# Nanobody mutations at an acidic surface of TsaE

The binder, a nanobody of 115 residues, covered a largely acidic surface of the tRNA threonylcarbamoyladenosine biosynthesis protein TsaE from Desulfovibrionaceae. There, a helix and loop rich in aspartate and glutamate lay beside a small hydrophobic patch. All structures and outcomes below were computed, with no measured affinities behind them.

Target sequence: MKSLSVVLSDARATEELGRAMAASLSSRPGFALLLEGDLGAGKTTLVRGLVGALPGAHAAEVASPSFTICNLYPTEPAIAHYDLYRLEGQAPGDDLLDDLETVDTLVIVEWAQYLVGPGRPEERVECLLSSREKGRKAVFRAQGQKAEGFLDSLARKLVAMSVPFQSPTGDDT

Starting binder sequence: QLQLVESGGGLVQAGGSMRLSCAASRNFGIQSIGWHRQAPGKQRELVAKIMGRRALYADSVKGRFTISRDNTKNTVYLQMNSLKVEDTAVYYCAAALRRTDNEYWGQGTQVTVSS

Here is the predicted structure of the unmutated complex.
Amino acid sequence: MKSLSVVLSDARATEELGRAMAASLSSRPGFALLLEGDLGAGKTTLVRGLVGALPGAHAAEVASPSFTICNLYPTEPAIAHYDLYRLEGQAPGDDLLDDLETVDTLVIVEWAQYLVGPGRPEERVECLLSSREKGRKAVFRAQGQKAEGFLDSLARKLVAMSVPFQSPTGDDT
Amino acid sequence: QLQLVESGGGLVQAGGSMRLSCAASRNFGIQSIGWHRQAPGKQRELVAKIMGRRALYADSVKGRFTISRDNTKNTVYLQMNSLKVEDTAVYYCAAALRRTDNEYWGQGTQVTVSS
């Protein structure tokens, strides 16, 4: 599955989508999660739902790492959570580049539109969160076989949860 | 190919200390290396991991355990202080190499904390 979209009525639905994503992860994800969307679009809410549903979740709240650039969560898989808002116009740091090369850590990047061209990993799930008159819309696009496998698992999980989604017949390569 | 060999486990009284070692057969290309544990009847869980220069700890061990790496000896250590009975588990060393799908595991070493 190369694409999937979900309509989210509120912040709770966004967190539930995050929990469904957590249930769809393997211990070796092998892809990066790239989040795009404006301030208040629900990126950090989605990450909170995801992180909170993984084994090893910390009781302390997930927050945007905009000042620290990266937060690490001791989950299974471990998570490196980046926010690139403050890096506009600058090259990504060595830690981000190194983390993008591992298979046992899920790298989550907020404000991923600042990762341009060759900075984007070959295995990735892009998620655009956008506002609607009521709620949000999440549009997922997968690049690479591991990323596509994740969307397949997510779709199966959403069916099991009775969460409606759309999967355009975008089987074009 | 990477081989990982754990040592240093055994029996210790609650409140005591113990140091585990993980000798790696080589040092190059290791992106992350650390420790997981599995108690009887429980799922395996992360204990501590080194990712580059950063250390990551499970909440249950923060402030009590310290992970460190000696690149000259190709060895990763887990210093365990203020041990509790719930720390009783088999401890596994695990590593991931750069740009590979391979994850490598040691055979495990038993840590038993008696009250």

Each design was made from the running best and compared with it, beginning with the starting binder.

Design 1. L56F changed a CDR2 leucine that rested against target Leu72, Tyr73 and Pro74, and N102Q changed a CDR3 asparagine that grazed target Arg28. The pair scored far below the starting binder. No reliable binding pose emerged. Either larger side chain may have fitted poorly, but their effects were not separated.

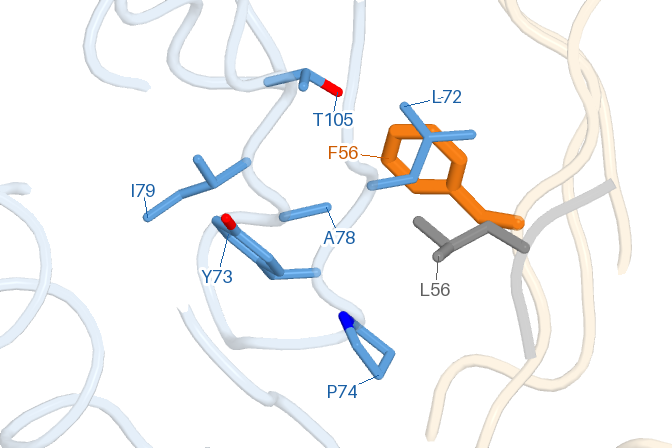
L56F beside target Leu72, Tyr73 and Pro74, with the old side chain gray, the new one orange and target residues blue. Only one of the repeated predictions is pictured each time, with dashes for its possible hydrogen bonds; the text counts only contacts that most of the models share.

Design 2. E103D shortened a CDR3 glutamate that lay against target Arg28, close to the like charge of target Asp104. The mutation was predicted to be severely damaging. The binder could not be placed with confidence. As the charge was unchanged, glutamate's extra methylene may have been needed to position the carboxylate between those two residues.

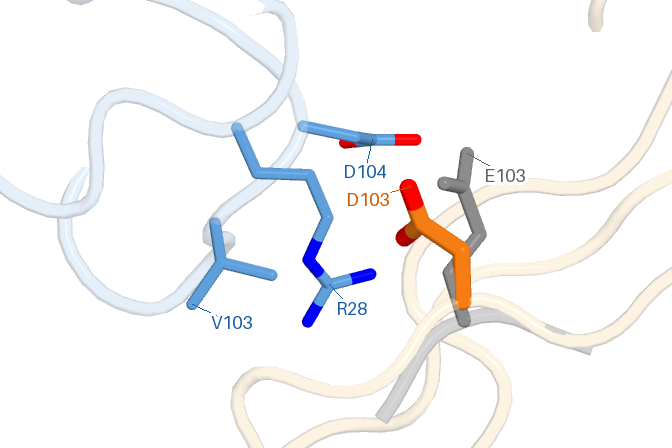
E103D, overlaid on the earlier pose, with target Arg28, Val103 and Asp104.

Design 3. Two CDR3 mutations were combined: R98N, at an arginine salt-bridged to target Asp98, and E103R, at the glutamate beside target Arg28. This design underperformed badly in silico and gave no dependable complex. Losing the salt bridge and bringing two arginines together were both plausible causes.

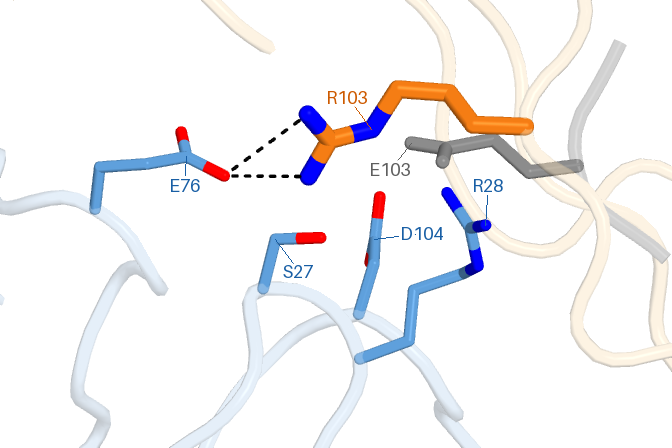
E103R with target Ser27, Arg28, Glu76 and Asp104.

Design 4. R98K replaced the arginine paired with target Asp98, while N102T replaced the asparagine at the edge of target Arg28. The design scored above the starting binder and became the running best. Lys98 kept the salt bridge and also packed against target Asp98, and the new threonine brushed target Val103. Elsewhere, binder Met51 gained contact with target Leu72, while binder Gln31 lost its hydrogen bond to the backbone of target Asp98. Lysine may have fitted the acidic helix more closely, although neither mutation was tested alone.

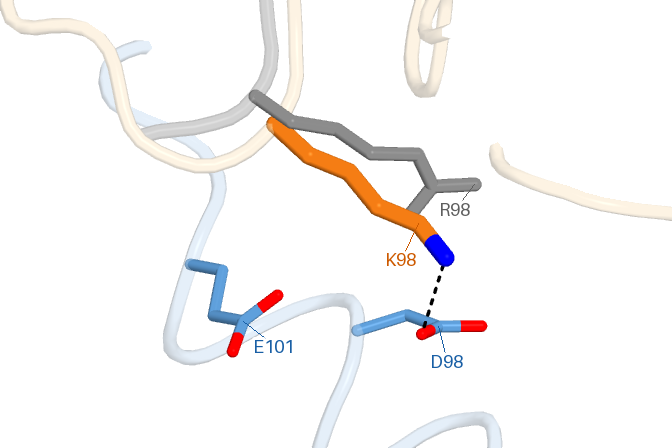
R98K with target Asp98 and Glu101.

Design 5. A96V enlarged a CDR3 alanine that sat against target Asp104. It was expected to reduce affinity sharply. No convincing pose was found, which suggested too little room for a branched side chain beside an aspartate also held by binder Ser32 and Lys49.

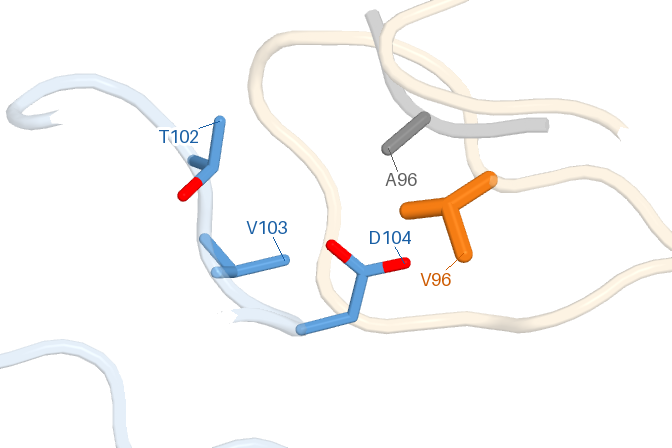
A96V with target Thr102, Val103 and Asp104.

Design 6. L97I exchanged a CDR3 leucine, in marginal contact with target Glu101, for its isomer. The result was superior by the score, and the mutation was carried forward. Ile97 made the same faint contact, so the interface did not explain the gain. Branching nearer the backbone may have steadied the loop.

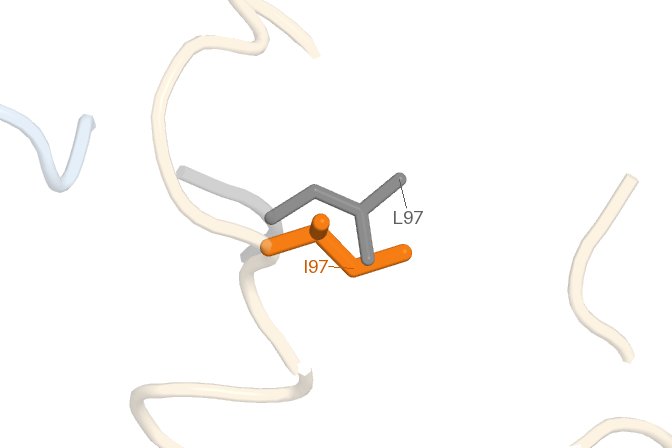
L97I, with no target residue close enough to be drawn.

Design 7. T102M put methionine in place of the CDR3 threonine that brushed target Val103. It scored far below the running best, and its placement on the target was uncertain. Since threonine had made so little contact, the longer side chain may have disturbed the shape of CDR3.

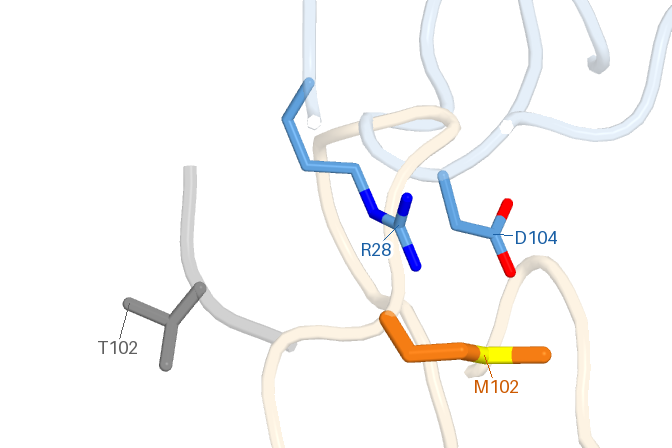
T102M, overlaid on the earlier pose, with target Arg28 and Asp104.

Design 8. D101N neutralized a CDR3 aspartate that formed a salt bridge with target Lys146. This design outperformed the running best in silico and replaced it. Asn101 only skimmed target Val103 and Lys146. Removing a negative charge near a mostly acidic surface may have been worth more than the lost ion pair.

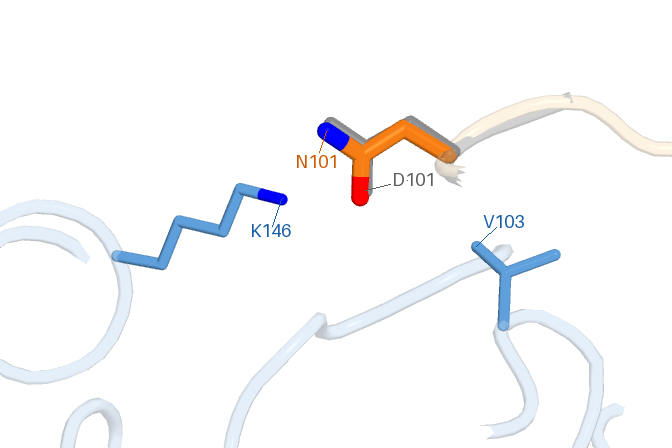
D101N with target Val103 and Lys146.

Design 9. T102E introduced an acid at the CDR3 threonine lying lightly against target Val103. The design was markedly inferior by the score. Glu102 kept that slight contact, but binder Lys98 no longer packed against target Asp98. Binder Asn101 gained a hydrogen bond to target Lys146, and framework Asp59 gained contact with target Ala59. Added negative charge may have hurt, though the methionine result suggested that length also mattered here.

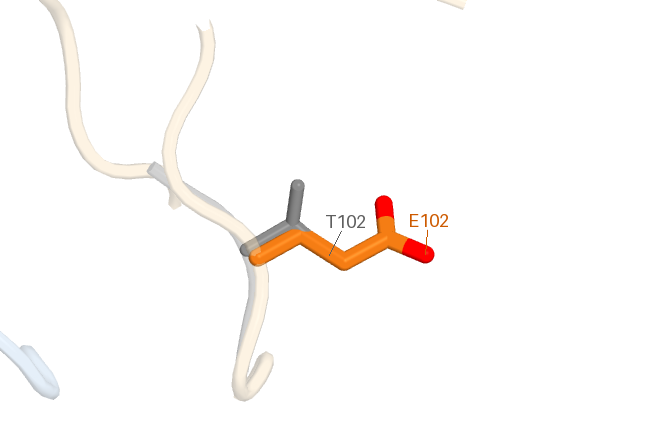
T102E, with no target residue near enough to be shown.

Design 10. Y57V altered a CDR2 tyrosine that scarcely reached target Pro74. It came with R99K, at a CDR3 arginine that held target Glu101 by packing, a salt bridge and a hydrogen bond between backbones. The pair was predicted to be tolerated, scoring about level with the running best, and was not kept. Val57 remained peripheral, and Lys99 retained all but the salt bridge. Framework His36 gained a hydrogen bond to target Glu76, which may have offset that loss.

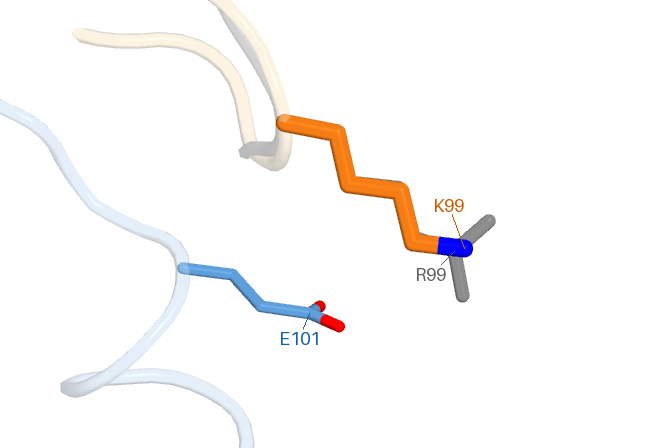
R99K with target Glu101.

Design 11. R54M replaced a CDR2 arginine that packed against target Leu72 and Asp95, hydrogen-bonded to target Tyr82 and formed salt bridges with target Asp95 and Asp99. A large reduction in affinity was predicted. No trustworthy pose remained, probably because methionine could mimic the arginine's hydrocarbon stem but not its charged, hydrogen-bonding tip.

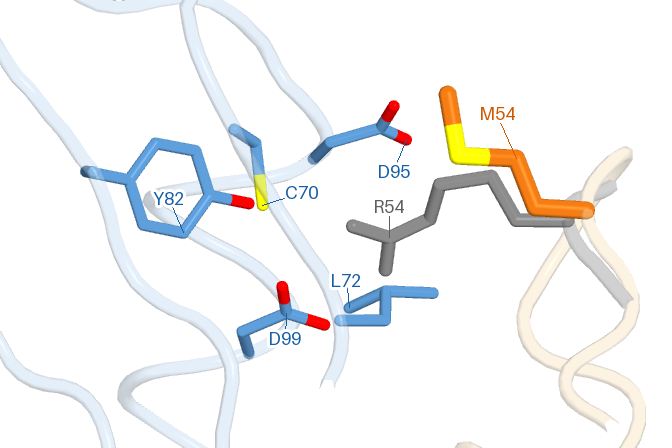
R54M, overlaid on the earlier pose, with target Leu72, Tyr82, Asp95 and Asp99.

Design 12. Y57D placed an aspartate at the CDR2 tyrosine on the fringe of target Pro74. The score was essentially unchanged, and the running best stood. Asp57 was just as peripheral, consistent with a position that contributed little to the interface.

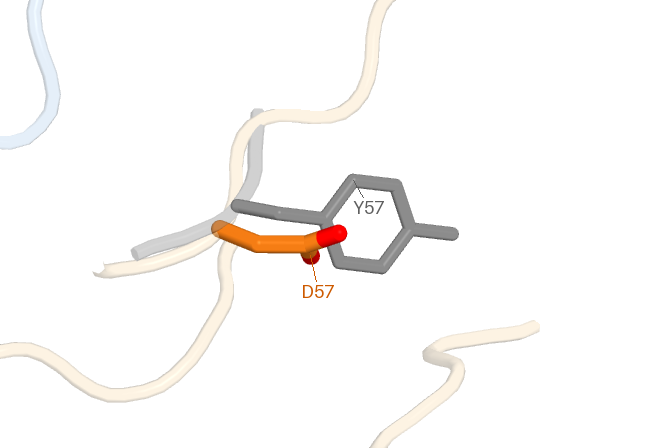
Y57D, with no target residue within drawing distance.

Design 13. Q31N shortened a CDR1 glutamine that leaned on target Asp98 and Thr102. It underperformed by a wide margin in silico. Asn31 traded that packing for a hydrogen bond to target Thr102. In the framework, His36 gained a hydrogen bond to target Glu76 and Asp59 met target Ala59. These additions apparently could not make up for glutamine's reach.

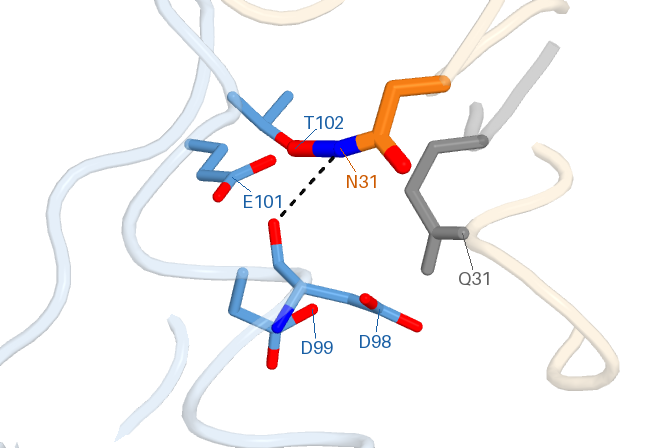
Q31N with target Asp98, Asp99, Glu101 and Thr102.

Design 14. M51K put a charge at the CDR2 methionine lying on target Leu72 and Thr105. K98R restored arginine at the CDR3 lysine that contacted target Glu101 and paired with target Asp98. Together they were predicted to be highly damaging, and no well-defined complex resulted. Burying lysine against a leucine was a likely cost, since binder Arg98 had supported a pose earlier, but the two effects were not isolated.

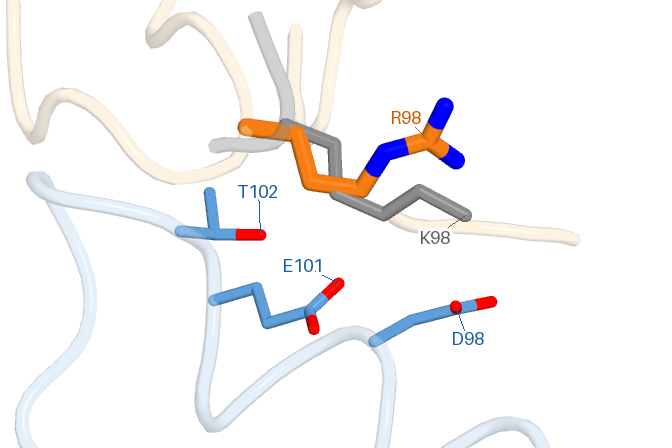
K98R, overlaid on the earlier pose, with target Asp98, Glu101 and Thr102.

Design 15. R54K substituted lysine for the CDR2 arginine bridging target Asp95 and Asp99, and I97L returned leucine to the CDR3 position that grazed target Glu101. The design scored far below the running best and could not be positioned reliably. Lysine may have been unable to engage several partners as arginine's broad guanidinium group did, though reversing an earlier gain could also have contributed.

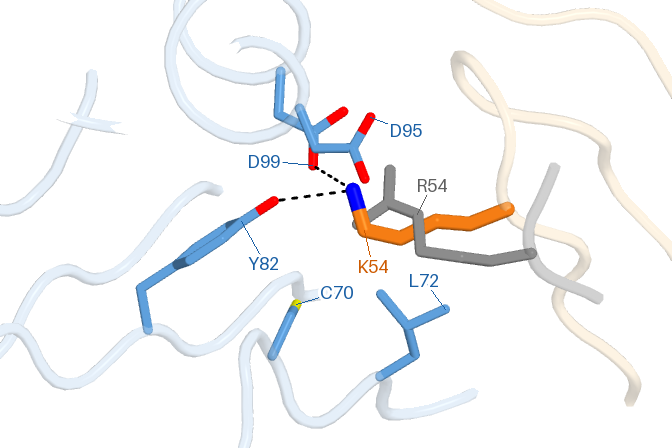
R54K with target Leu72, Tyr82, Asp95 and Asp99.

Design 16. R99D reversed the charge of the CDR3 arginine paired with target Glu101. The result was inferior by the score. The new aspartate made no lasting target contact, and neighboring binder Lys98 lost both its packing and its salt bridge with target Asp98. Repulsion from the acidic helix was the likely reason, consistent with the earlier tolerance of lysine here.

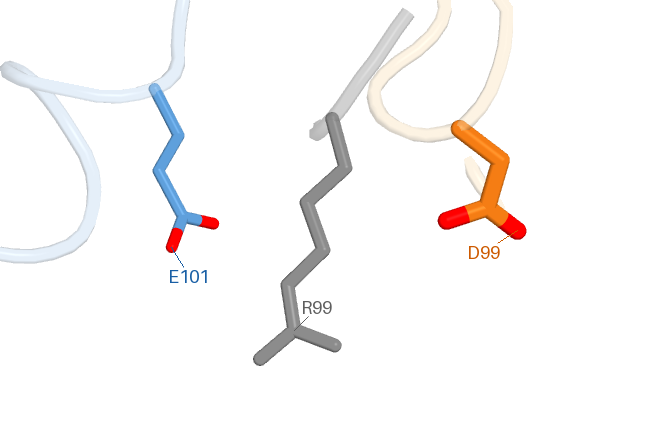
R99D with target Glu101.

Design 17. R54G removed the CDR2 side chain that engaged target Leu72, Tyr82, Asp95 and Asp99. It was expected to reduce affinity greatly. No credible binding mode was obtained, in keeping with a need for both the stem and the tip of arginine.

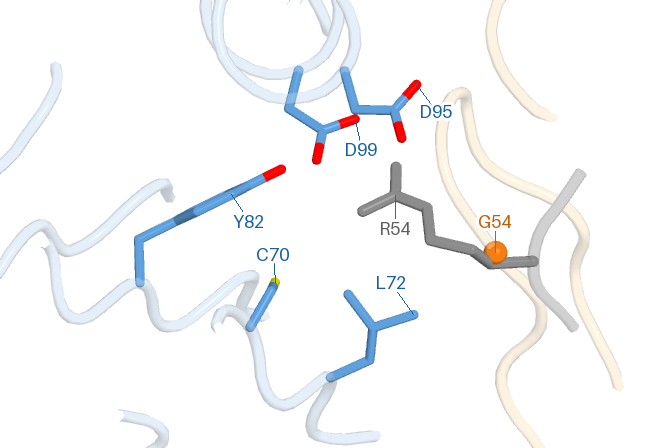
R54G with target Cys70, Leu72, Tyr82, Asp95 and Asp99.

The best design overall was design 8, which carried L97I, R98K, D101N and N102T, all in CDR3. It scored far above the starting binder, and its interface was predicted with confidence.

Final binder sequence: QLQLVESGGGLVQAGGSMRLSCAASRNFGIQSIGWHRQAPGKQRELVAKIMGRRALYADSVKGRFTISRDNTKNTVYLQMNSLKVEDTAVYYCAAAIKRTNTEYWGQGTQVTVSS

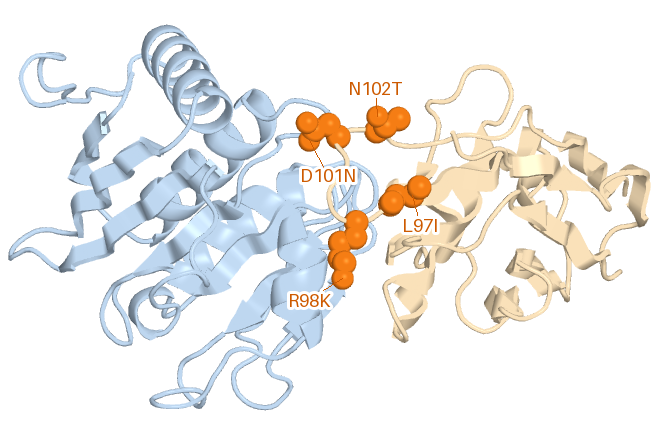
The whole final complex, with the target pale blue, the binder pale orange and side chains that differ from the start as orange spheres.

Taken together, the predictions favored a binder that met the target's acids with positive side chains: Arg54 at target Asp95 and Asp99, Lys98 at target Asp98, and arginine or lysine at position 99 facing target Glu101. They also favored particular sizes, with the reach of Gln31 and Glu103 and the small side chain of Ala96. Binder Met51 and Leu56 covered the hydrophobic patch around target Leu72, although each was changed only alongside another mutation. Binder Ser32 and Lys49 held target Asp104, and framework Leu46 covered target Pro74, but these three were never varied.

At the edge of the interface, the predictions preferred Ile97, a neutral Asn101 and a compact residue such as threonine at binder position 102, while position 57 accepted quite different side chains. They argued against replacing binder Arg54, shortening residue 31 or 103, enlarging residue 96 or 102, and placing acids at position 99, 101 or 102.